Scientist: The target is a bacterial DUF5666 domain-containing protein: MKRWILWLAAGIAISVMAGHAHHSIAGVYDSSRQVTIEGIVTEFQFVNPHPFVTVEVKQDSGGAQQWRLDMDNLRELVQAGMTSQTLKPGDRIVVTGSPARAKSQSLYIRRLDRPADGFQYEQVGNSPRIRTPR

The starting binder is a nanobody: QVQLVESGGGMVQPGGSLRLSCAASGFTFGDYFMSWVRRAPGKGPEWVSTISDGTGIPYYADSVKGRFTISRDNAKNTLYLQMNSLKPEDTALYYCARNKSGVIDSLDVSHWGQGTQVTVSS

Co-folded model of the target and the binder:
């Protein structure tokens, strides 16, 4: 009798319907790969369920390409000391992250640097950390 | 029309130094991210270093960090790679490359030079 299989199937369906739940980061993003980009922030959405940053990354065709950079959940970022003002449109940033398996131009942020003032963000295990040098 | 011409390769002993140059033409050099990529005998291409447009923020592969220095002179349309403390493992054909984008540690380049040979041997 497989009561556990029935509940596992229901749990899987709920997780899938909830979309990219925090427990499925490895399913969405390829942690075995690392991509580094340099770009200009266009938007910082400090909101539930998942804060994210969009950046313009320069293209040799003379235009720019939008990238979506996903972060940890809002509560973790607030506890790390971030606010909606931490990143602003026009900020030049350097981001290293894990690319999405199914989307181009999408990363889960592992490290973010803003060279102009030395701001640093790093995802250490499951915990975000920041450093705001003067 | 886009041309990238490398020079400055040669034979050196381990611990030696070389400076590579890449003369660029056919585009507005200062508007592009530029890279050095190398291909050792029997191996695929390996990203070495990238420098961003304008301000010239440098990036390096871990294998060369602290030994190699990338730079650019936008007035002369020239990319450089200063290579110090050379090792036999640095033996390769070195290519100047123009990046397709601000993706740094990628082999996604729009144009390649012909390469310049660097040989490090006793």
């Amino acid at each position: 009798m497989k009561r556990w299989i029935l509940w596992l199937a229901a749990g899987i369906a709920i997780s899938v319907m909830a979309g990219h739940a925090h427990h499925s980061i490895a399913g969405v993003y390829d942690s075995s790969r690392q991509v580094t980009i340099e770009g200009i922030v266009t938007e910082f959405q400090f909101v539930n369920p998942h804060p994210f940053v969009t950046v313009e990354v320069k293209q040799d065709s003379g235009g720019a390409q939008q990238w979506r950079l996903d972060m940890d959940n809002l509560r973790e970022l607030v506890q790390a000391g971030m606010t909606s003002q931490t990143l602003k449109p026009g900020d030049r940033i350097v981001v290293t992250g894990s690319p999405a398996r199914a989307k181009s131009q999408s990363l889960y942020i592992r490290r973010l640097d803003r060279p102009a003032d030395g701001f640093q963000y790093e995802q250490v295990g499951n915990s975000p950390r920041i450093r705001t040098p003067r | 029309q886009v041309q990238l011409v490398e020079s400055g390769g040669g034979m050196v002993q381990p611990g030696g130094s070389l400076r590579l140059s890449c003369a660029a033409s056919g585009f507005t050099f200062g508007d592009y991210f530029m890279s050095w990529v190398r291909r050792a005998p029997g191996k695929g291409p390996e990203w070495v270093s990238t420098i961003s447009d304008g301000t010239g923020i440098p990036y390096y592969a871990d294998s060369v960090k602290g030994r190699f220095t990338i730079s650019r002179d936008n007035a002369k349309n020239t990319l450089y790679l200063q290579m110090n403390s050379l090792k036999p493992e640095d033996t390769a054909l070195y290519y100047c490359a123009r990046n397709k984008s601000g993706v740094i540690d990628s082999l996604d380049v729009s144009h390649w030079g012909q390469g310049t040979q660097v040989t490090v041997s006793s």

Where do they meet?

Colleague: Mainly along the target's strand residues Val35 to Glu38 and Val57 to Gln59, and its loop residue Asp60. The binder's CDR3 loop makes backbone-to-backbone hydrogen bonds there, with CDR1 and CDR2 adding contacts. Numbering runs sequentially along each chain, without an antibody scheme. Every structure and outcome here is a model's prediction, not a laboratory measurement.

Scientist: What happens with arginine in place of Asn99 and asparagine in place of Gly102, both in CDR3?

Colleague: The modelled interaction gets weaker. Position 99 only grazes target Asp60 either way. Asn102 keeps the backbone bonds to target Glu38 and Lys58 and adds a hydrogen bond to Glu38, but binder Asp31 and Asp53 lose hold of Lys58. The starting design remains the current lead.

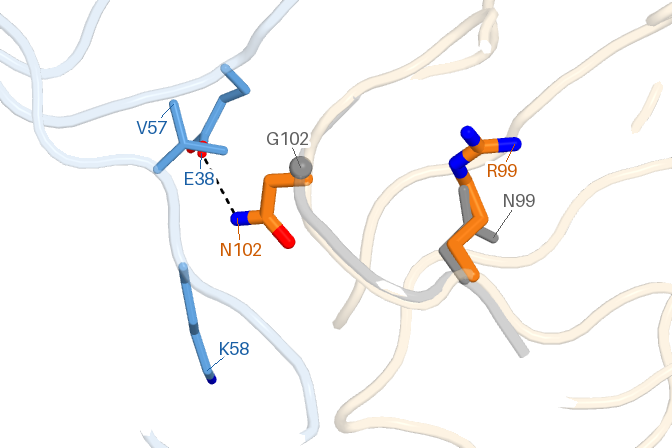
Asparagine in place of Gly102 and arginine in place of Asn99, with old side chains gray, new ones orange, and target Glu38, Val57 and Lys58 blue. Here and below, any dashes link polar atoms that lie close in one sampled model; a bond that most other predictions lack is treated as absent in the text.

Scientist: And asparagine in place of Gly102 with arginine in place of Ile104?

Colleague: This mutant is predicted to bind far more weakly, and cannot be placed reliably. Ile104 lay against target Thr36 and Ile37, where a long, charged side chain may fit poorly, though either swap could be responsible.

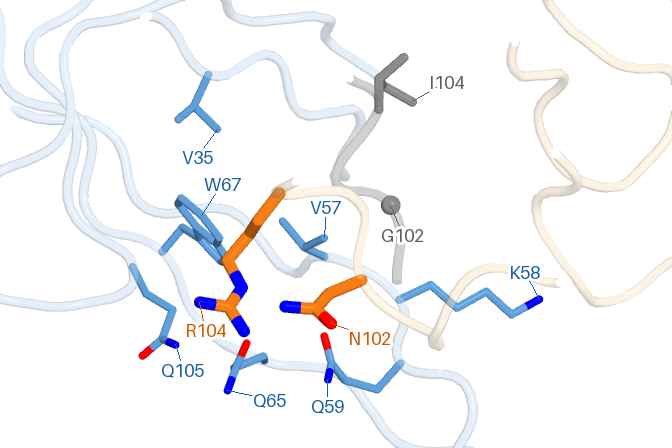
Arg104 and Asn102, overlaid on the earlier pose, with target Val35, Lys58 and Trp67.

Scientist: What about threonine in place of Arg98 and glycine in place of Ser101?

Colleague: Predicted binding falls sharply, leaving no trustworthy pose. Arg98 formed a salt bridge with target Asp60, and Ser101 rested against target Gln59. Threonine cannot supply that charge, and glycine may loosen the loop.

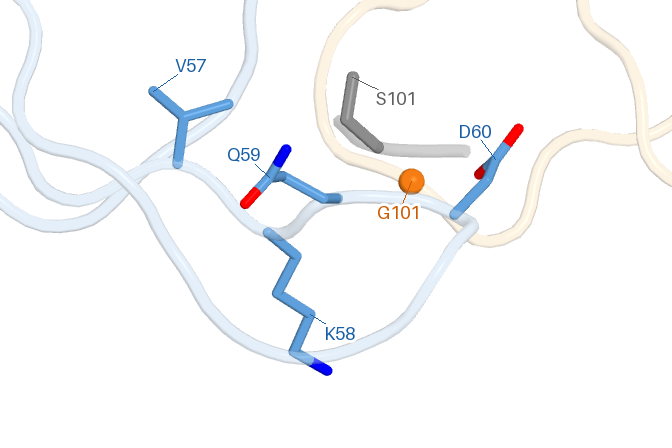
Glycine in place of Ser101, with target Val57 through Asp60.

Scientist: In CDR1, how do glutamate in place of Asp31 and tyrosine in place of Phe33 fare?

Colleague: The modelled interaction is essentially unchanged, so neither swap is kept. Glu31 preserves the backbone bond to target Lys58. Tyr33 retains the ring's contact with target Glu38, adds a hydrogen bond to it and touches Lys58, without a net gain for the pair.

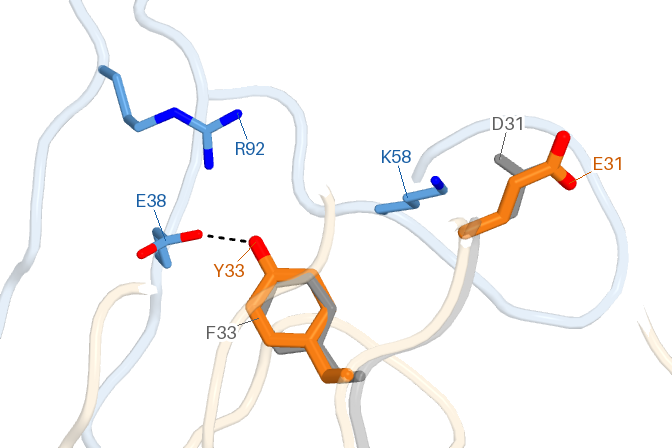
Tyr33 and Glu31, with target Glu38, Lys58 and Arg92.

Scientist: Glutamine in place of Lys100 and glutamate in place of Val103, in CDR3?

Colleague: Much weaker binding is predicted, with no dependable pose. Lys100 shared a backbone bond with target Asp60, while Val103 nestled against target Ile37 and Trp67. Putting a charge against those nonpolar side chains is plausibly costly, although the swaps aren't separated.

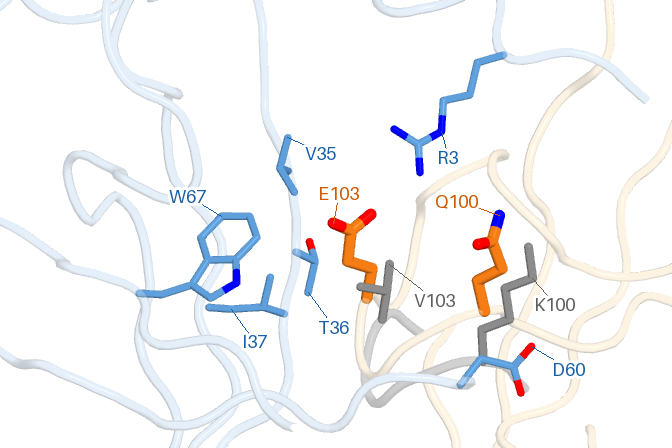
Glu103 and Gln100, with target Ile37, Asp60 and Trp67.

Scientist: What does lysine in place of Tyr32 do in CDR1?

Colleague: The modelled interaction gets stronger. Tyrosine leaned on target Asp60 and hydrogen-bonded to its backbone. Lysine keeps that bond and adds a salt bridge, which probably outweighs binder Lys100 no longer nestling against Asp60. This mutant becomes the current lead.

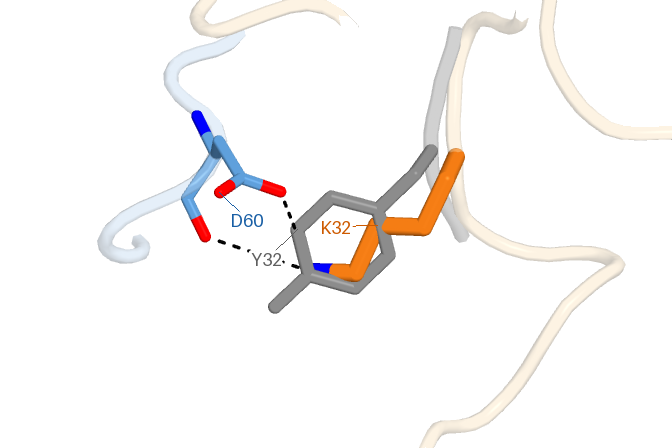
Lysine in place of Tyr32, with target Asp60.

Scientist: And tryptophan in place of neighbouring Asp31?

Colleague: It is predicted to bind far more weakly, and its placement becomes uncertain. Asp31 bonded to target Lys58 through its backbone, which tryptophan also has, so the bulky ring or the lost negative charge may be to blame.

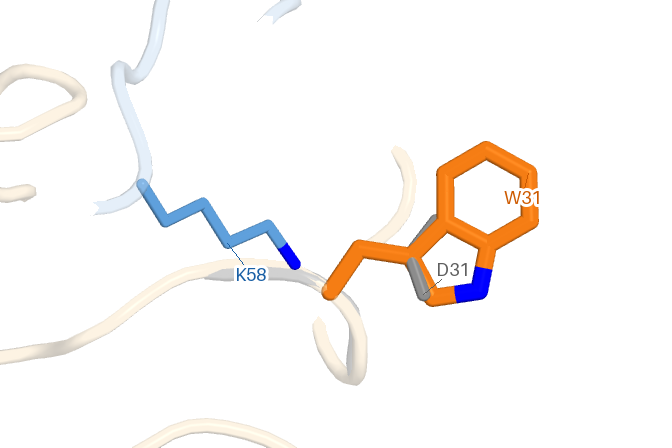
Tryptophan in place of Asp31, overlaid on the earlier pose, with target Lys58.

Scientist: Isoleucine in place of Asp31, together with valine in place of Gly102?

Colleague: The modelled interaction gets much weaker, and no reliable pose emerges. Both original residues made backbone bonds to target Lys58, and Gly102 also to Glu38. Branched valine might crowd that pairing, but isoleucine could contribute too.

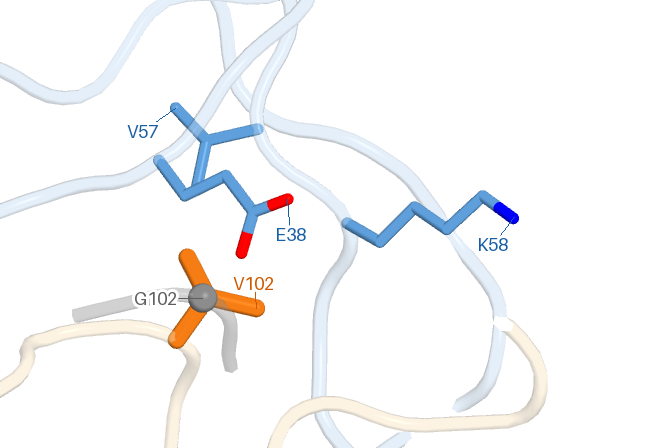
Valine in place of Gly102, with target Glu38, Val57 and Lys58.

Scientist: What about asparagine in place of Gly102 alone?

Colleague: Predicted binding is far weaker. The backbone bonds survive and a hydrogen bond to target Glu38 appears, but binder Asp31 and Tyr59 lose their bonds to target Lys58 and Glu38, respectively, and binder Ile104 leaves target Ile37. Accommodating asparagine seems to disturb the surrounding interface.

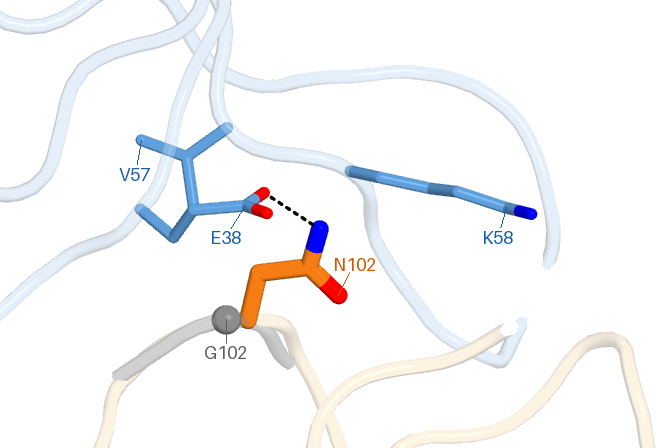
Asparagine in place of Gly102, with the old binder overlaid on the new pose, and target Glu38, Val57 and Lys58.

Scientist: Isoleucine in place of Tyr59 in CDR2, with leucine in place of Asp105 in CDR3?

Colleague: That mutant is expected to bind much more weakly, with no convincing placement. Tyr59 hydrogen-bonded to target Glu38, and Asp105 to target Thr36. Neither nonpolar side chain can make such bonds, which may explain the loss.

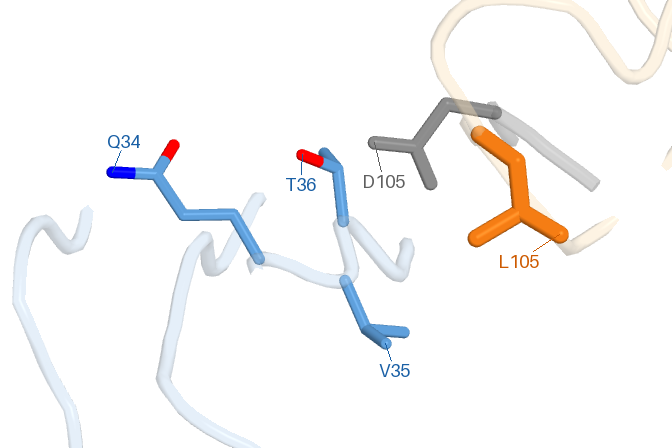
Leucine in place of Asp105, with target Gln34, Val35 and Thr36.

Scientist: Suppose histidine goes in place of both Phe33 and CDR2's Ile57?

Colleague: The modelled interaction weakens. His33 trades phenylalanine's close packing against target Glu38 for a hydrogen bond. Position 57 stays marginal, brushing just Glu38 where isoleucine also brushed target Arg92 and Pro115. Binder Val103 slips off target Ile37, so poorer packing may be the cost.

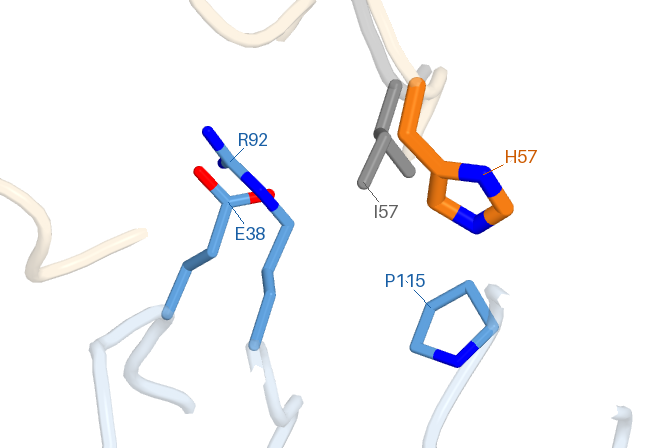
Histidine in place of Ile57, with target Glu38, Arg92 and Pro115.

Scientist: And aspartate in place of Ile57 with lysine in place of Asp105?

Colleague: Predicted binding drops steeply, and the pose is unresolved. Aspartate might be repelled by nearby target Glu38, while lysine may be too long to reproduce Asp105's bonds to target Thr36.

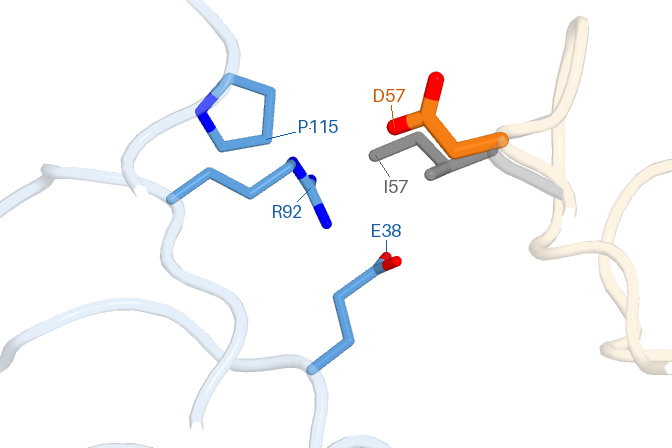
Aspartate in place of Ile57, overlaid on the earlier pose, with target Glu38, Arg92 and Pro115.

Scientist: How does glycine in place of Asp53 fare in CDR2?

Colleague: It is predicted to bind more weakly. Asp53 sat near the like charge of target Glu38 but formed a salt bridge with target Lys58. Glycine makes no lasting contact, and binder Asp31 and Lys32 lose their bonds too. The bridge seems worth the repulsion.

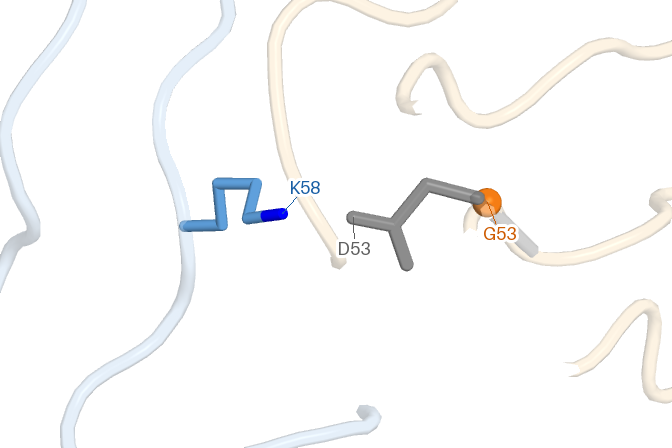
Glycine in place of Asp53, with target Lys58.

Scientist: Tyrosine in place of Asp31 and asparagine in place of Tyr59?

Colleague: The modelled interaction gets weaker. Tyr31 keeps the backbone bond to target Lys58, and Asn59 still touches target Val94. However, Tyr59's hydrogen bond to target Glu38 is gone, perhaps because asparagine is too short, and binder Ile104 loses contact with target Ile37.

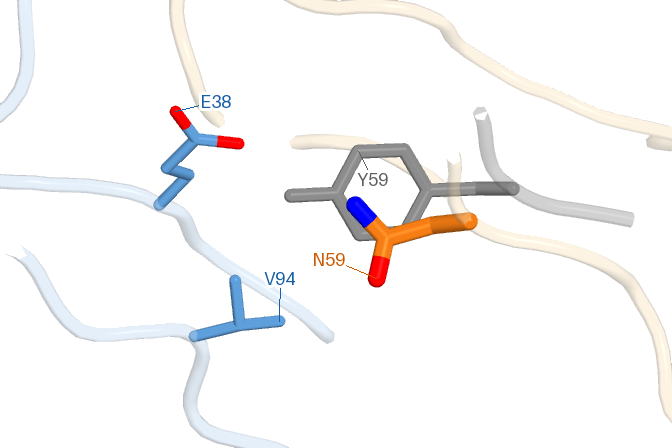
Asparagine in place of Tyr59, with target Glu38 and Val94.

Scientist: What about lysine in place of Ile57 and threonine in place of Ser101?

Colleague: Far weaker binding is predicted. Position 57, previously peripheral, now rests against target Val94, and Thr101 meets target Gln59 as serine did. These contacts don't explain the drop.

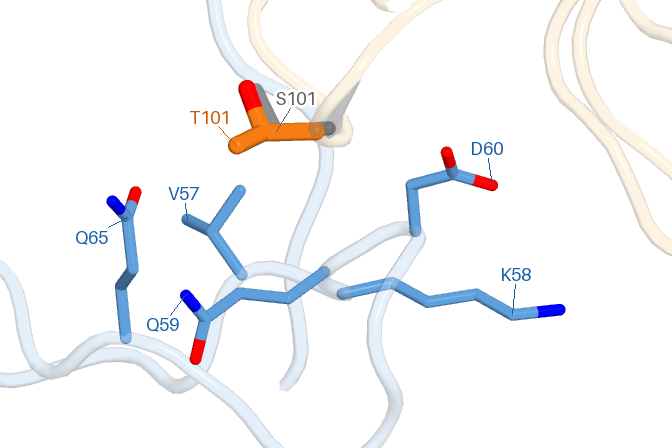
Threonine in place of Ser101, with target Lys58, Gln59 and Asp60.

Scientist: Leucine in place of Asn99 and alanine in place of Gly102?

Colleague: This mutant is predicted to bind more tightly. Leu99, like asparagine, only skims target Asp60. Ala102 keeps the backbone bonds to target Glu38 and Lys58 and now fits against Glu38. Its methyl may fill a small space, though leucine could share the credit. Both swaps join Lys32 in the current lead.

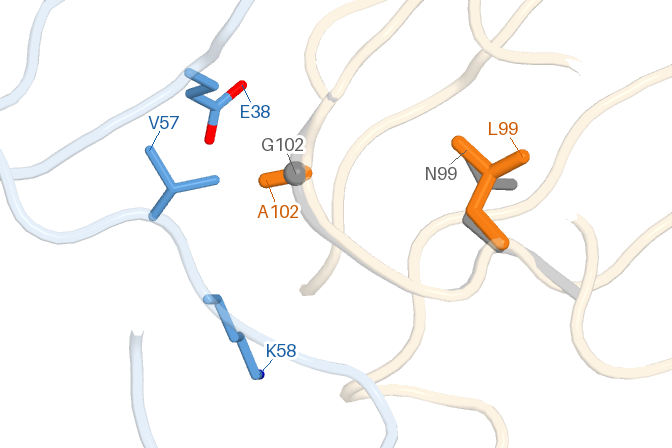
Ala102 and Leu99, with target Glu38, Val57 and Lys58.

Scientist: And tyrosine in place of Phe33 with asparagine in place of Asp105?

Colleague: The modelled interaction gets stronger, and both swaps are carried forward. Tyr33 adds a hydrogen bond to target Glu38 while keeping the ring contact, and binder Tyr59 also settles against Glu38. Asn105 gives up aspartate's packing against target Val35 and Thr36, but bonds to the backbone of Gln34 as well as Thr36. Neither swap is isolated, so the gain belongs to the pair.

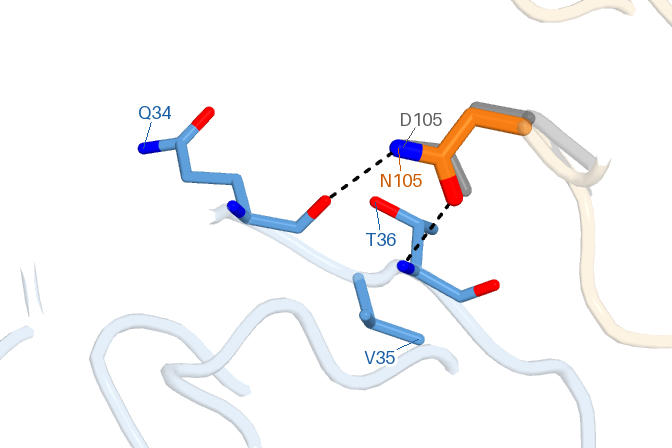
Asparagine in place of Asp105, with target Gln34, Val35 and Thr36.

Scientist: What does valine in place of Asn105 do?

Colleague: Predicted binding becomes much weaker. Valine touches target Thr36 but loses asparagine's hydrogen bonds, and binder Val103 parts from target Ile37. That stretch of target backbone apparently needs a polar partner.

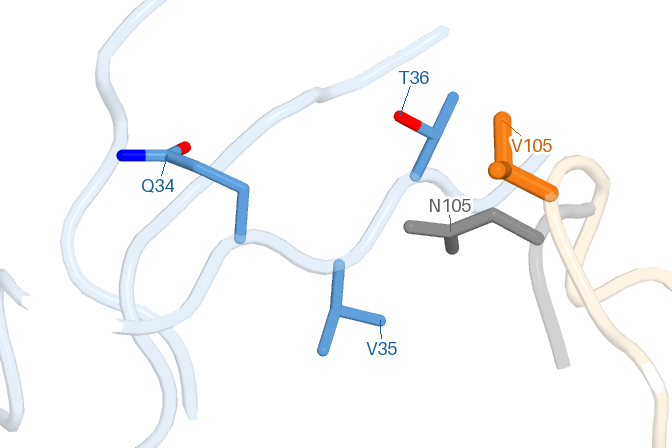
Valine in place of Asn105, with target Gln34, Val35 and Thr36.

Scientist: Which design comes out best overall?

Colleague: The one carrying Lys32, Tyr33, Leu99, Ala102 and Asn105. Its interface is confidently modelled, and it is predicted to bind far more tightly than the start. Its sequence is: QVQLVESGGGMVQPGGSLRLSCAASGFTFGDKYMSWVRRAPGKGPEWVSTISDGTGIPYYADSVKGRFTISRDNAKNTLYLQMNSLKPEDTALYYCARLKSAVINSLDVSHWGQGTQVTVSS

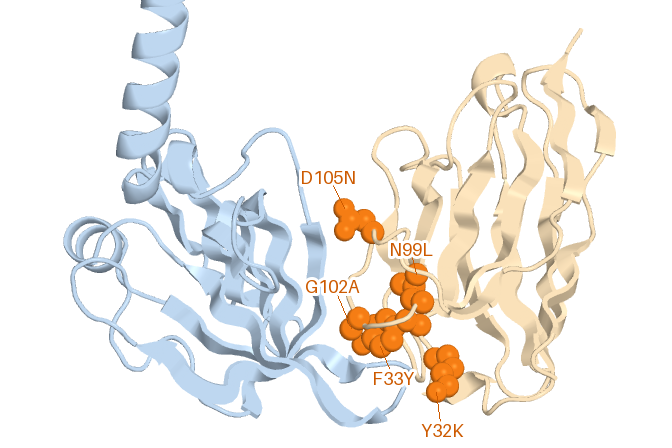
The final complex, with the target pale blue, the binder pale orange and the changed side chains as orange spheres.

Scientist: So what does this target want from a binder?

Colleague: The predictions favor a CDR3 whose backbone pairs with the target's through binder positions 100, 102 and 104. They favor a small side chain at 102, nonpolar ones at 103 and 104 against target Ile37, and a short hydrogen-bonding one at 105. Around that core, they favor binder Lys32 and Arg98 facing target Asp60, binder Asp53 facing target Lys58, and tyrosines at 33 and 59 meeting target Glu38.

They disfavor tryptophan at binder position 31, glycine at 53, asparagine at 102 and valine at 105. Charges at 57, 103 or 104 also look risky, though that evidence comes only from paired swaps.